Reading an antibody interface on a Bacteroides immunoglobulin-like domain, one mutant at a time

The target is an immunoglobulin-like domain-containing protein from Bacteroides, and the sequence used here may be one domain of it.

Target sequence: MKLILSVILCMLLLGCQNNKKNSDIMSYPNDTTARKEQQIQQKKEEVTMITLRDEYHLPLSKIEVRITNHSNMDILTGVGYYIEYFTDNEWTRVPLNYAFVEIAIIVLPDSSEDYIIDLQANKHDYKKGLYRVVKRIKAGNKEVFLKAQFKIS

The binder is an antibody Fv with a heavy chain (HC) and a light chain (LC). Residues marked HC or LC belong to the binder, all others to the target, and numbering runs sequentially along each chain.

Starting sequence, the first template: VH: EVQLVESGGGLVKPGGSLRLSCAASGFTIGDYYSNWVRQAPGKGLEWVGRIMPKRLGGPTDYAAPVKGRFTISRDDSKNTLYLQMNSLKSEDTAVYYCTTYKSTWTTISYFEYWGQGTLVTVSS VL: QSVLTQPPSVSGAPGQRVTISCTGSSSYRLSRGYVYWYQQLPGTAPKLIIYGNNKRPSGVPDRFSASKSGPSASLAITGLQAEDEADYYCQSFDDSPNGALVFGTGTKVTVL

In silico complex, binder last:
């Protein structure tokens, strides 16, 4: 009786913790106000990235992101990216083919560049949920990973 | 002392096959992006395909006119790049160049080495 | 597929300046990547003369220069000499994850 009750209580406490984690996650940005605040925060950083929409619908093969250079120097990026999926209160890399040609692409000061992000939908069955694009950039000698969230509904 | 030397060109009938070689000396070809570029007589330069460096697993990509017919490979032990050409057509007649560059996405890269070219003629 | 458009030919007298334009298409925007320029003398492999939009490799004379502005790139040859008579190609990479090489259509430079 005590052991069985203790196990049930632990499962209920784990369930409550999971619900608490899910509740905290559900406040995360999938509305216009949160997206605007995310853009403002990224603007204080000298380089920002956003998706061109915050919400997409299946079937979906590609999205676009916009990198904006608010700095006074050239920013380098490549054609490479990776996709992460938010599950179990963590970002998990979507298993895609991530072998990209190493090519420098320039984002000039006070300018923006749009990039097509191939979701490789023939290699991965995308589910509804919260995702983000991750792209690496170089600003001067500093390497930074830019992240832009999007939702598939 | 740094060289790329293409060989294996010649006359071949339509529908035939030919294998080109590109022998590298003075550098390790597996550290480079290796490309085949062709030039039909009196025409411009045309990209054929590419194999990535060994550190990236050596994946290949091809231009649409040759995809499914041409195969690029590299033998790192012989420091040699290959182009296997199958189902050849008259429009494949060209001088074929191998060319390499070494880059990361954070460096300004260029084709550092070019071979002299080898002529492939596809004619009945 | 992506292509970079160049004039078919340009000409000039010895000592003059000639320029060669290189422009992307609606399917490829030149403003995003580095541009390279090659000289090809008759019967020879292409030779790199400009990399990284405006940089010269060692051994290339300073009468060769290049620039990139927005969707366009340009090669200039000043003090034109007889040995400059050749075909010239611009080159970049397309924006796809596969990064295919994209060559210009080529420009013949004639020295009058």
């Amino acid at each position: 009786m005590k052991l069985i009750l203790s196990v049930i209580l632990c499962m209920l406490l784990l369930g409550c913790q999971n619900n608490k984690k899910n509740s905290d996650i559900m406040s995360y940005p999938n509305d216009t106000t949160a997206r605007k605040e995310q853009q403002i925060q990224q603007k204080k950083e000298e380089v920002t990235m956003i998706t061109l929409r915050d919400e997409y619908h299946l079937p979906l093969s590609k999205i676009e992101v916009r990198i904006t250079n608010h700095s006074n120097m050239d920013i380098l990026t490549g054609v490479g990216y990776y996709i992460e999926y938010f599950t179990d209160n963590e970002w998990t890399r979507v298993p895609l083919n991530y072998a990209f040609v190493e090519i420098a692409i320039i984002v000039l000061p006070d300018s923006s560049e749009d990039y097509i992000i191939d979701l490789q939908a023939n290699k991965h069955d995308y589910k509804k949920g919260l995702y983000r694009v991750v792209k690496r950039i170089k600003a001067g000698n500093k390497e930074v990973f830019l992240k832009a969230q999007f939702k598939i509904s | 002392e740094v060289q790329l030397v293409e060989s294996g060109g010649g006359l071949v009938k339509p529908g035939g096959s030919l294998r080109l070689s590109c022998a590298a000396s003075g550098f390790t070809i597996g550290d480079y992006y290796s490309n085949w570029v062709r030039q039909a007589p009196g025409k411009g330069l045309e990209w054929v395909g590419r194999i990535m460096p060994k550190r990236l697993g050596g994946p290949t990509d091809y231009a649409a006119p040759v995809k499914g017919r041409f195969t690029i490979s590299r033998d790192d032990s012989k420091n040699t790049l290959y182009l296997q050409m199958n189902s050849l057509k008259s429009e494949d007649t060209a001088v074929y160049y191998c060319t390499t560059y070494k880059s990361t996405w954070t460096t300004i890269s260029y084709f550092e080495y070019w071979g002299q070219g080898t002529l492939v003629t596809v004619s009945s | 597929q992506s292509v970079l458009t160049q004039p078919p030919s340009v000409s000039g007298a010895p000592g003059q300046r000639v320029t060669i334009s290189c422009t992307g298409s609606s399917s490829y925007r030149l403003s995003r990547g580095y541009v390279y320029w090659y000289q090809q003398l008759p019967g020879t492999a292409p030779k790199l003369i400009i990399y990284g939009n405006n940089k010269r490799p060692s051994g290339v004379p300073d009468r060769f220069s290049a620039s990139k502005s927005g969707p366009s790139a340009s090669l200039a040859i000043t003090g034109l000499q007889a040995e400059d008579e050749a075909d010239y190609y611009c080159q970049s990479f397309d924006d796809s994850p596969n990064g295919a090489l994209v060559f210009g259509t080529g420009t013949k430079v004639t020295v009058l």

No experiment stands behind what follows: the structures and the effects on binding are all computed.

The modelled site combines strands with the loops beside them. Leu76, Ala104, Ile105, Ile106 and Ile137 offer greasy surface in the strands, as do Phe100, Val101, Ile103 and Leu108 in the loops. Charge sits among them: Glu102, Glu113, Asp114 and Glu143 are acidic, Arg136 and Lys138 basic. In the starting model, HC Trp105 covers a broad patch, HC Arg55 pairs with Glu102, and LC Arg29 and LC Arg32 both pair with Glu113.

What happens when a mutant takes tyrosine 33 to glutamate, proline 59 to valine and threonine 107 to serine in HC, with tyrosine 34 to isoleucine in LC? HC Tyr33, in CDR-H1, lies against Val101 and Glu102 and hydrogen-bonds to Glu102. LC Tyr34, in CDR-L1, covers Ala104 and Ile106, while HC Pro59 and HC Thr107 only graze the target. Predicted affinity falls sharply, and the template stays. The model finds no trustworthy placement, so there are no new contacts to read. Losing two aromatic rings is a plausible cost, though the four substitutions cannot be separated.

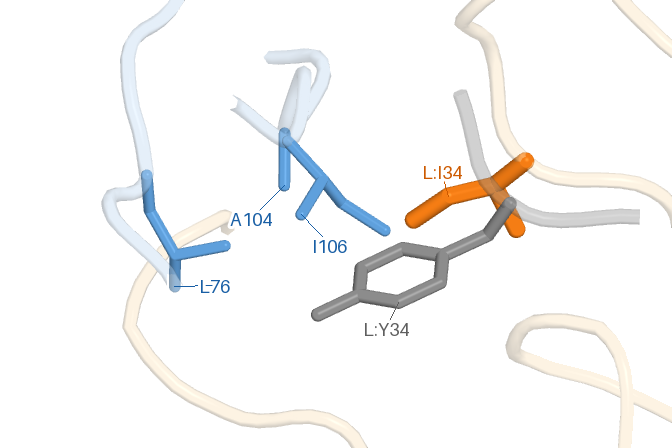
LC tyrosine 34 to isoleucine, laid onto the earlier pose, near Leu76, Ala104 and Ile106, with the old side chain gray, the new one orange and the target's residues blue. Each close-up shows one of several predicted models, with close polar atoms joined by dashes; the text follows the consensus of the predictions, so the two can differ.

Can the interface spare its largest side chain? The next mutant takes HC tryptophan 105 to serine and HC proline 59 to leucine. HC Trp105, in CDR-H3, spreads over Leu76, Thr77, Glu102, Arg136, Ile137, Lys138 and Glu143; HC Pro59, in CDR-H2, merely brushes Ala99. The mutant ranks far lower, again without a reliable pose, and the template is kept. Serine is far too small to cover what tryptophan covers, which probably matters here, but leucine 59 may contribute.

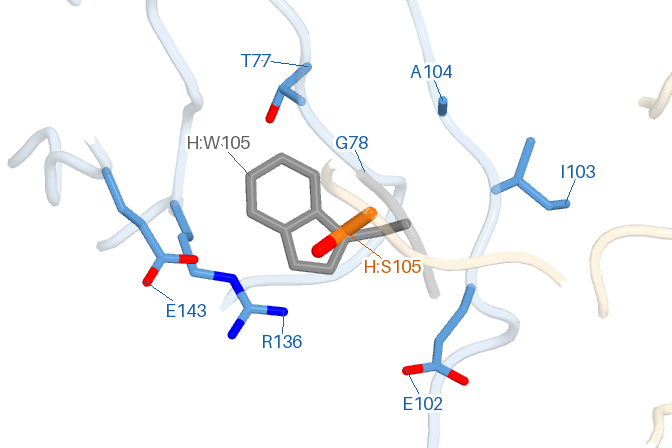
HC tryptophan 105 to serine, laid onto the earlier pose, near Thr77, Gly78, Glu102, Ile103, Ala104, Arg136 and Glu143.

What if three contacting positions change together: HC arginine 50 to tyrosine, HC methionine 52 to phenylalanine and LC arginine 32 to serine? In CDR-H2, HC Arg50 rests on Val101 and HC Met52 on Phe100 and Val101. LC Arg32 pairs with Glu113, hydrogen-bonds to the backbone of Asp114 and joins Ile106 backbone to backbone. Predicted affinity decreases greatly, so the template does not move. No dependable pose emerges, and the blame cannot be divided; what is certain is that serine has no charge to offer Glu113.

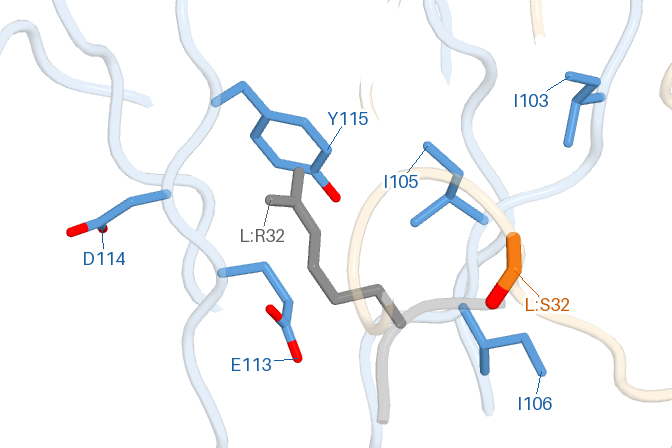
LC arginine 32 to serine, laid onto the earlier pose, near Ile103, Ile105, Ile106, Glu113, Asp114 and Tyr115.

Does HC Arg50 need its length? This mutant takes it to valine, and takes LC phenylalanine 93, which covers Ile103 from CDR-L3, to tyrosine. It ranks lower, and the template remains. HC Val50 makes no lasting contact, perhaps because it is shorter than arginine. LC Tyr93 still covers Ile103, and LC Pro97 gains a backbone-to-backbone hydrogen bond with Val101, yet the mutant as a whole loses ground.

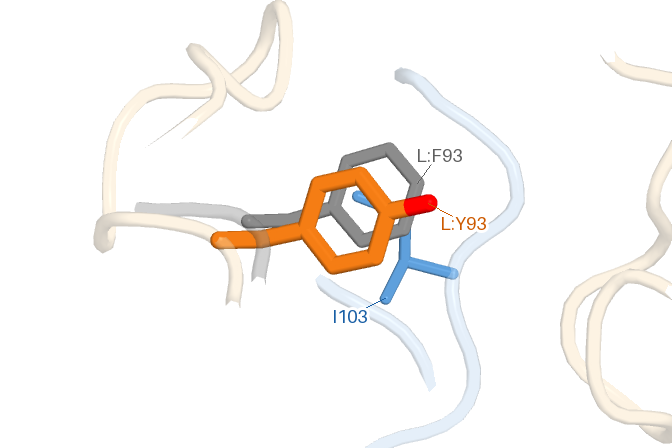
LC phenylalanine 93 to tyrosine beside Ile103.

Would an acid near Lys138 help? One mutant takes HC threonine 106, which sits against Lys138, to aspartate. It also takes HC methionine 52 to asparagine, at the spot facing Phe100 and Val101, and LC glycine 99, which skims Val101 and Ile103, to asparagine. Predicted affinity falls steeply and the template stands. The opposite charges of aspartate and lysine might have suggested a gain, but the model yields no confident placement, so nothing in the contacts shows which substitution does the harm.

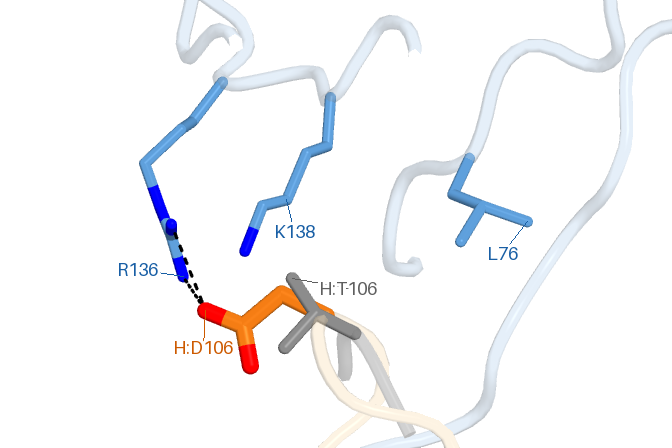
HC threonine 106 to aspartate near Leu76, Arg136 and Lys138.

Is LC Arg32 replaceable by another basic residue? Here it becomes lysine, alongside HC serine 103 to leucine, LC serine 96 to glycine and LC asparagine 98 to aspartate. Those three old residues only graze Glu102, Val79 and Val101 respectively. Predicted affinity is essentially unchanged, and the template is retained. LC Lys32 reproduces every listed contact of the arginine, including the salt bridge with Glu113, probably because it carries the same positive charge. HC Leu103 still touches only lightly, and LC Gly96 loses its slight contact.

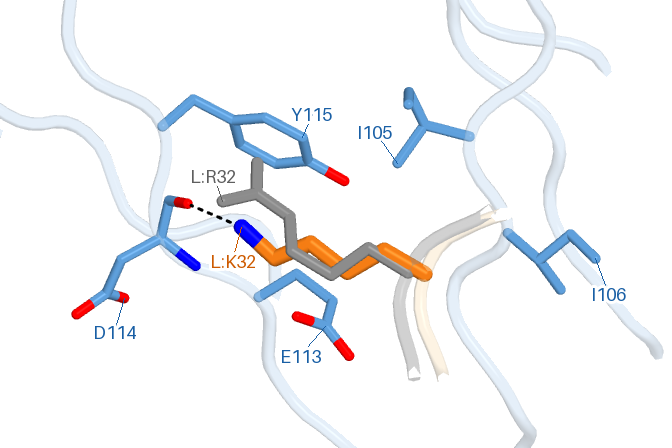
LC arginine 32 to lysine near Ile105, Ile106, Glu113, Asp114 and Tyr115.

Could polar or charged side chains stand in for the two large heavy-chain aromatics? HC tyrosine 33, bonded to Glu102, goes to arginine, and HC tryptophan 105, with its broad patch, goes to glutamine. The mutant ranks far lower and the template holds. Once more the pose is unreliable. Arginine could in principle attract Glu102, so charge alone does not rescue this pair; the loss of aromatic surface is a likelier problem.

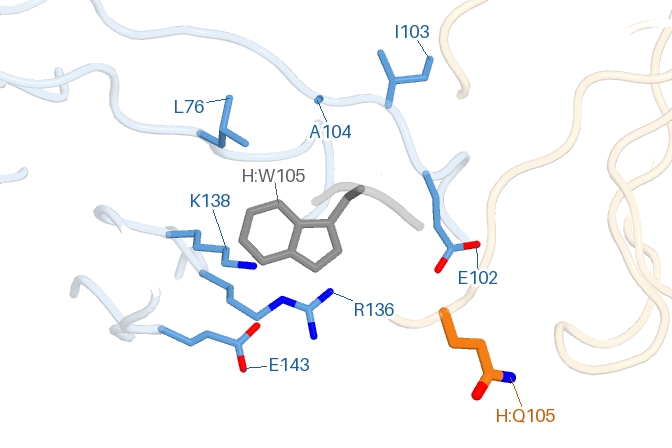
HC tryptophan 105 to glutamine, laid onto the earlier pose, near Leu76, Glu102, Ile103, Ala104, Arg136, Lys138 and Glu143.

What does a bulky, uncharged ring do at LC position 32? Arginine 32, with its links to Ile106, Glu113 and Asp114, becomes tryptophan, and LC proline 97, which lightly meets Val79 and Val101, becomes valine. Predicted affinity decreases, leaving the template in place. The binder shifts on the target: LC Trp32 now only skims Asp114 and Ile116, LC Val97 finds no steady partner, and HC Trp105 no longer covers Glu102. Losing both the salt bridge and the backbone link probably contributes.

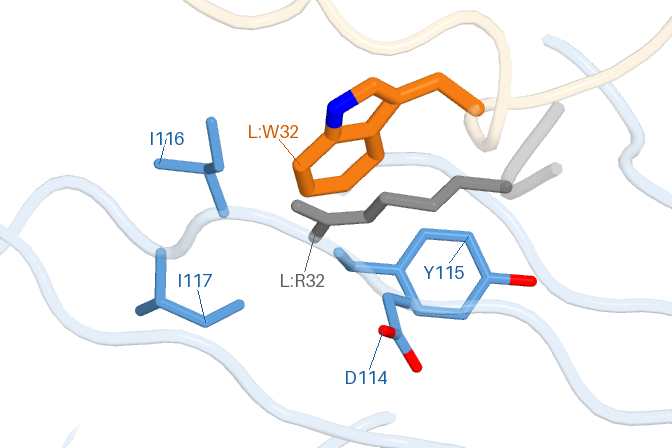
LC arginine 32 to tryptophan, with the old binder laid onto the new pose, near Asp114, Tyr115, Ile116 and Ile117.

How much does the hydroxyl of LC Tyr34 matter? The next mutant takes this residue, lying over Ala104 and Ile106, to phenylalanine. It also takes HC serine 109, which has no steady target contact, to asparagine. Predicted affinity rises, and this mutant becomes the template. LC Phe34 keeps both contacts and adds Leu76, while HC Asn109 still touches nothing. A less polar ring suits these greasy neighbours, a likely reason, although the pair was not separated.

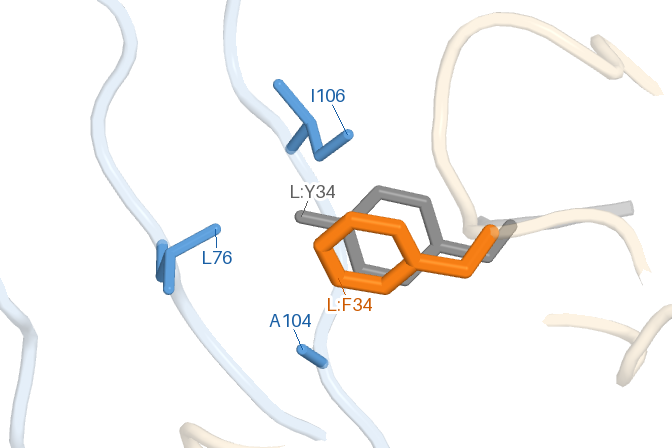
LC tyrosine 34 to phenylalanine near Leu76, Ala104 and Ile106.

What follows when CDR-L1 trades charge for greasy and aromatic surface? LC arginine 32, paired with Glu113, goes to leucine, and LC glycine 33, which just grazes Ala104 and Ile106, goes to tyrosine. In HC, tyrosine 101 goes to histidine and phenylalanine 111 to glutamate, both away from the target. The mutant ranks higher and becomes the template. LC Leu32 loses the salt bridge but keeps the backbone link to Ile106 and meets Leu108 and Glu113. LC Tyr33 now covers Ile105, a contact glycine has no side chain to make, which may help. HC Thr104 gains hydrogen bonds to the backbones of Glu102 and Ala104, while HC Trp105 gives up Arg136 and Glu143. No single substitution can claim the gain.

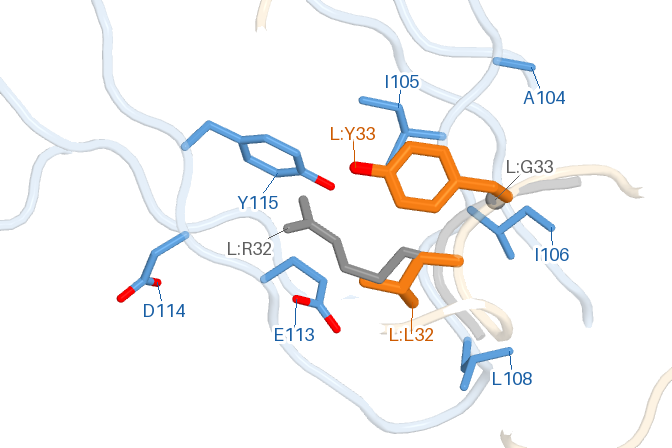
LC arginine 32 to leucine and LC glycine 33 to tyrosine near Ala104, Ile105, Ile106, Leu108, Glu113, Asp114 and Tyr115.

Is the salt bridge from HC Arg55 to Glu102 essential? This mutant takes arginine 55 to asparagine, serine 103, which rests on Glu102, to tyrosine, and threonine 104, with its new hydrogen bonds, to valine, all in HC. Predicted affinity barely moves, so the template carries on. HC Asn55 makes no steady contact, HC Val104 only brushes Glu102, and HC Tyr33 loses one of its hydrogen bonds to Glu102. Against that, HC Trp105 meets Gly78 and Arg136, and the backbone of HC Thr106 bonds to Lys138. Gains and losses may simply offset each other.

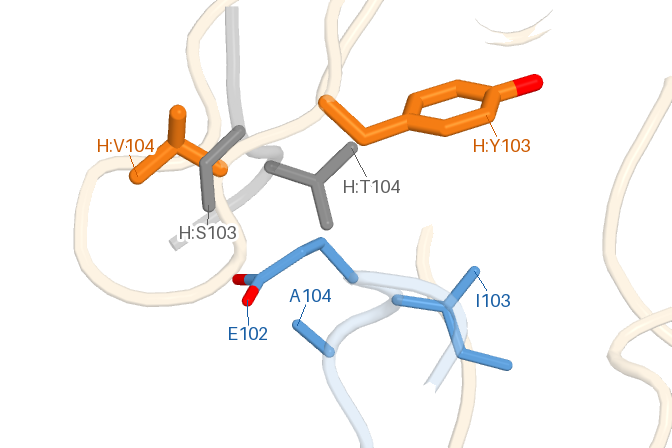
HC threonine 104 to valine and HC serine 103 to tyrosine near Glu102, Ile103 and Ala104.

Can the light chain manage without its rings? LC tyrosine 33 on Ile105 becomes leucine, LC phenylalanine 34 on Leu76, Ala104 and Ile106 becomes asparagine, and LC phenylalanine 93 on Ile103 becomes leucine. Predicted affinity drops heavily, and the template is unchanged. No believable pose is found. Removing three aromatic side chains at once is the probable trouble, without showing which matters most.

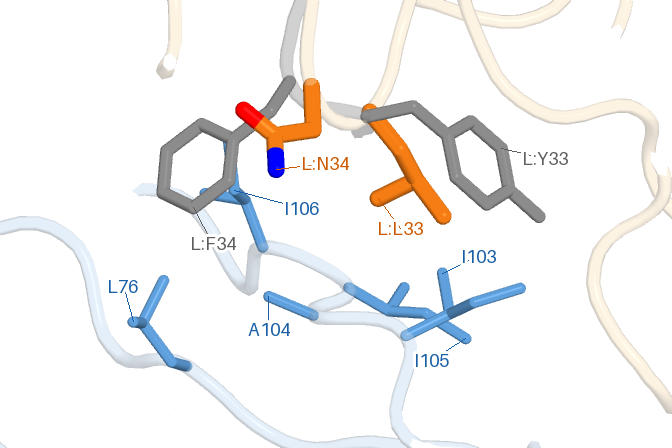
LC phenylalanine 34 to asparagine and LC tyrosine 33 to leucine, laid onto the earlier pose, near Leu76, Ile103, Ala104, Ile105 and Ile106.

With LC Tyr33 and LC Phe34 in place, what does arginine do at position 32? LC leucine 32, linked to Ile106 and resting on Leu108 and Glu113, returns to arginine. HC isoleucine 108 becomes proline and HC glutamate 112 becomes aspartate, neither in contact with the target. Predicted affinity increases, and this mutant is the new template. LC Arg32 keeps the backbone link and regains the salt bridge with Glu113, a plausible source of the gain. HC Trp105 also pairs with Glu102 backbone to backbone, while HC Thr104 trades its hydrogen bonds for packing against Glu102. The heavy-chain changes may still play a part.

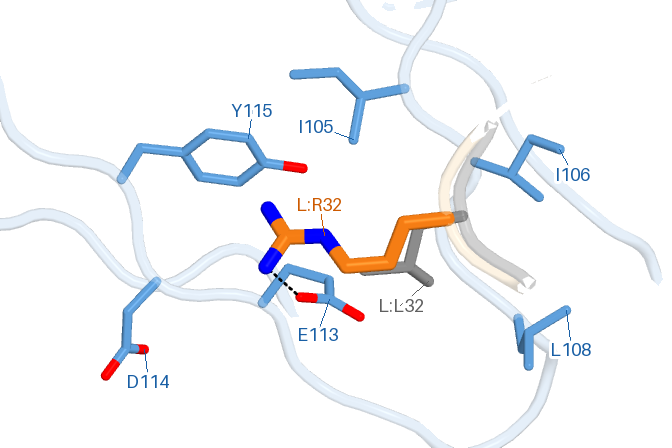
LC leucine 32 to arginine near Ile105, Ile106, Leu108, Glu113, Asp114 and Tyr115.

Might a greasy but smaller side chain replace HC Trp105? It goes to isoleucine from a position spanning Leu76, Thr77, Gly78, Glu102, Ile103, Ala104, Arg136 and Ile137. HC arginine 55, paired with Glu102, goes to threonine, and LC serine 31, which grazes Ile106 and Leu108, to glutamate. The mutant ranks lower and the template stays. HC Ile105 reaches only Glu102, Ile103 and Ala104, likely because it is smaller; HC Thr55 finds no partner. LC Glu31 does rest on Leu108, and HC Ser103 bonds to Glu102, but these do not make up the difference.

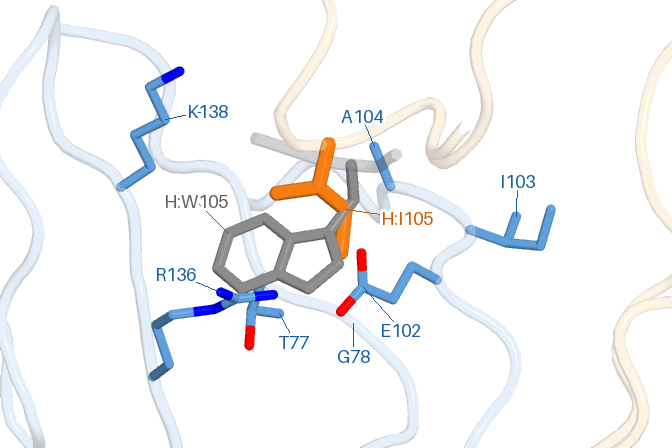
HC tryptophan 105 to isoleucine near Thr77, Gly78, Glu102, Ile103, Ala104, Arg136 and Lys138.

Does any positive charge at HC 55 satisfy Glu102? Arginine 55 becomes lysine, and LC glycine 99, skimming Val101 and Ile103, becomes arginine. Predicted affinity falls, so the template is kept. HC Lys55 makes no steady contact despite its charge, and HC Tyr33 loses a hydrogen bond to Glu102. LC Arg99 settles on Val79, Val101 and Ile103, but HC Arg50 comes away from Val101. The larger LC residue may disturb its surroundings, though the contacts do not settle this.

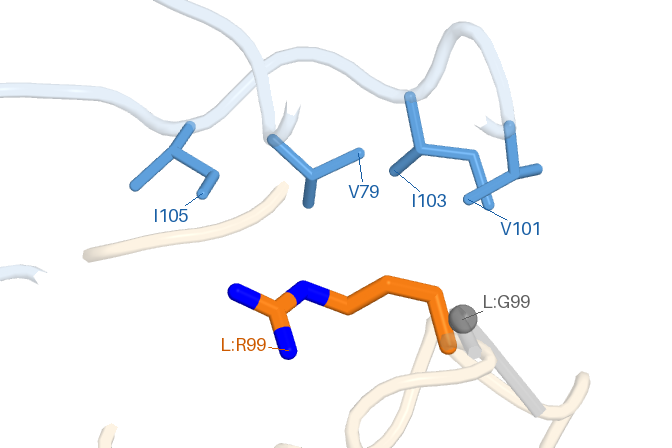
LC glycine 99 to arginine near Val79, Val101, Ile103 and Ile105.

Finally, what if two hydrogen-bonding positions shrink? HC tyrosine 33, bonded to Glu102, becomes asparagine, and HC threonine 106, bonded to Arg136 and through its backbone to Lys138, becomes glycine. The mutant ranks far lower, and the template stands. HC Asn33 only grazes Val101 and Glu102, and HC Gly106 only grazes Leu76, Ala104 and Lys138. HC Trp105 also loses its backbone pairing with Glu102. The smaller side chains probably cannot hold the same contacts, though HC Leu56 newly meets Glu102.

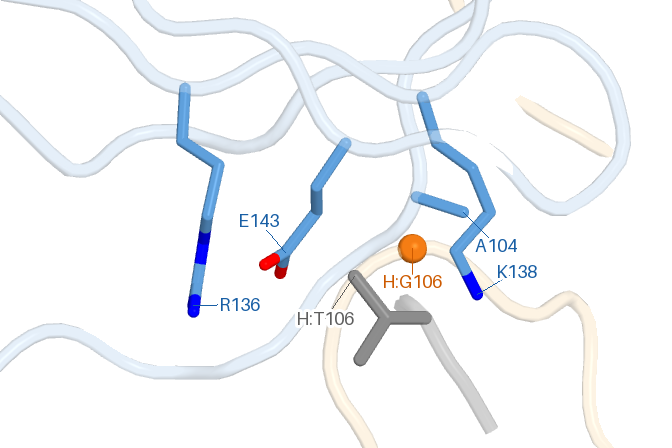
HC threonine 106 to glycine near Ala104, Arg136, Lys138 and Glu143.

The best design overall is therefore the mutant that restores LC Arg32 beside LC Tyr33 and LC Phe34, with changes at HC 101, 108, 109, 111 and 112 that lie off the interface. Its predicted affinity is far higher than that of the start.

Final sequence: VH: EVQLVESGGGLVKPGGSLRLSCAASGFTIGDYYSNWVRQAPGKGLEWVGRIMPKRLGGPTDYAAPVKGRFTISRDDSKNTLYLQMNSLKSEDTAVYYCTTHKSTWTTPNYEDYWGQGTLVTVSS VL: QSVLTQPPSVSGAPGQRVTISCTGSSSYRLSRYFVYWYQQLPGTAPKLIIYGNNKRPSGVPDRFSASKSGPSASLAITGLQAEDEADYYCQSFDDSPNGALVFGTGTKVTVL

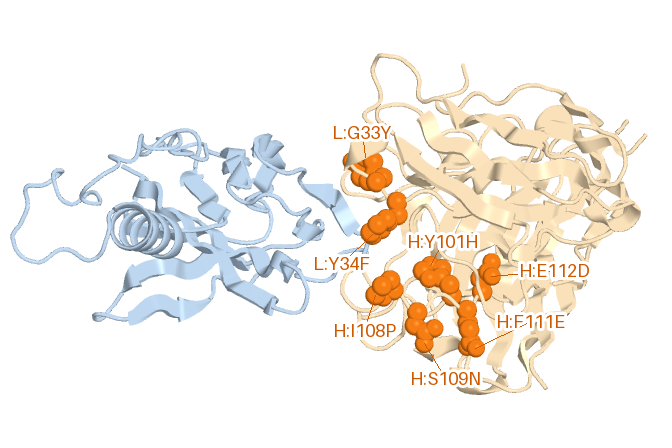
The whole final complex, target pale blue and binder pale orange, with side chains that differ from the start as orange spheres.

What does this target want from a binder? The predictions favor a large aromatic at HC 105, spread across the strands and Glu102: serine, glutamine and isoleucine all accompany losses. They favor tyrosine at HC 33, where glutamate, arginine and asparagine all sit in much weaker mutants. In the light chain they favor phenylalanine at 34, against Leu76, Ala104 and Ile106, and aromatics at 33 and 93. At LC 32 a basic residue suits Glu113; leucine is tolerated in one improved mutant, while serine and tryptophan appear in weaker ones. HC Arg50, HC Met52 and HC Thr106 look best left alone, and HC Arg55 is preferred less firmly, since asparagine there once costs nothing overall. Small or polar replacements for the central rings are the clearest thing to avoid. Most of these substitutions came in company, so each lesson is a lean, not a proof.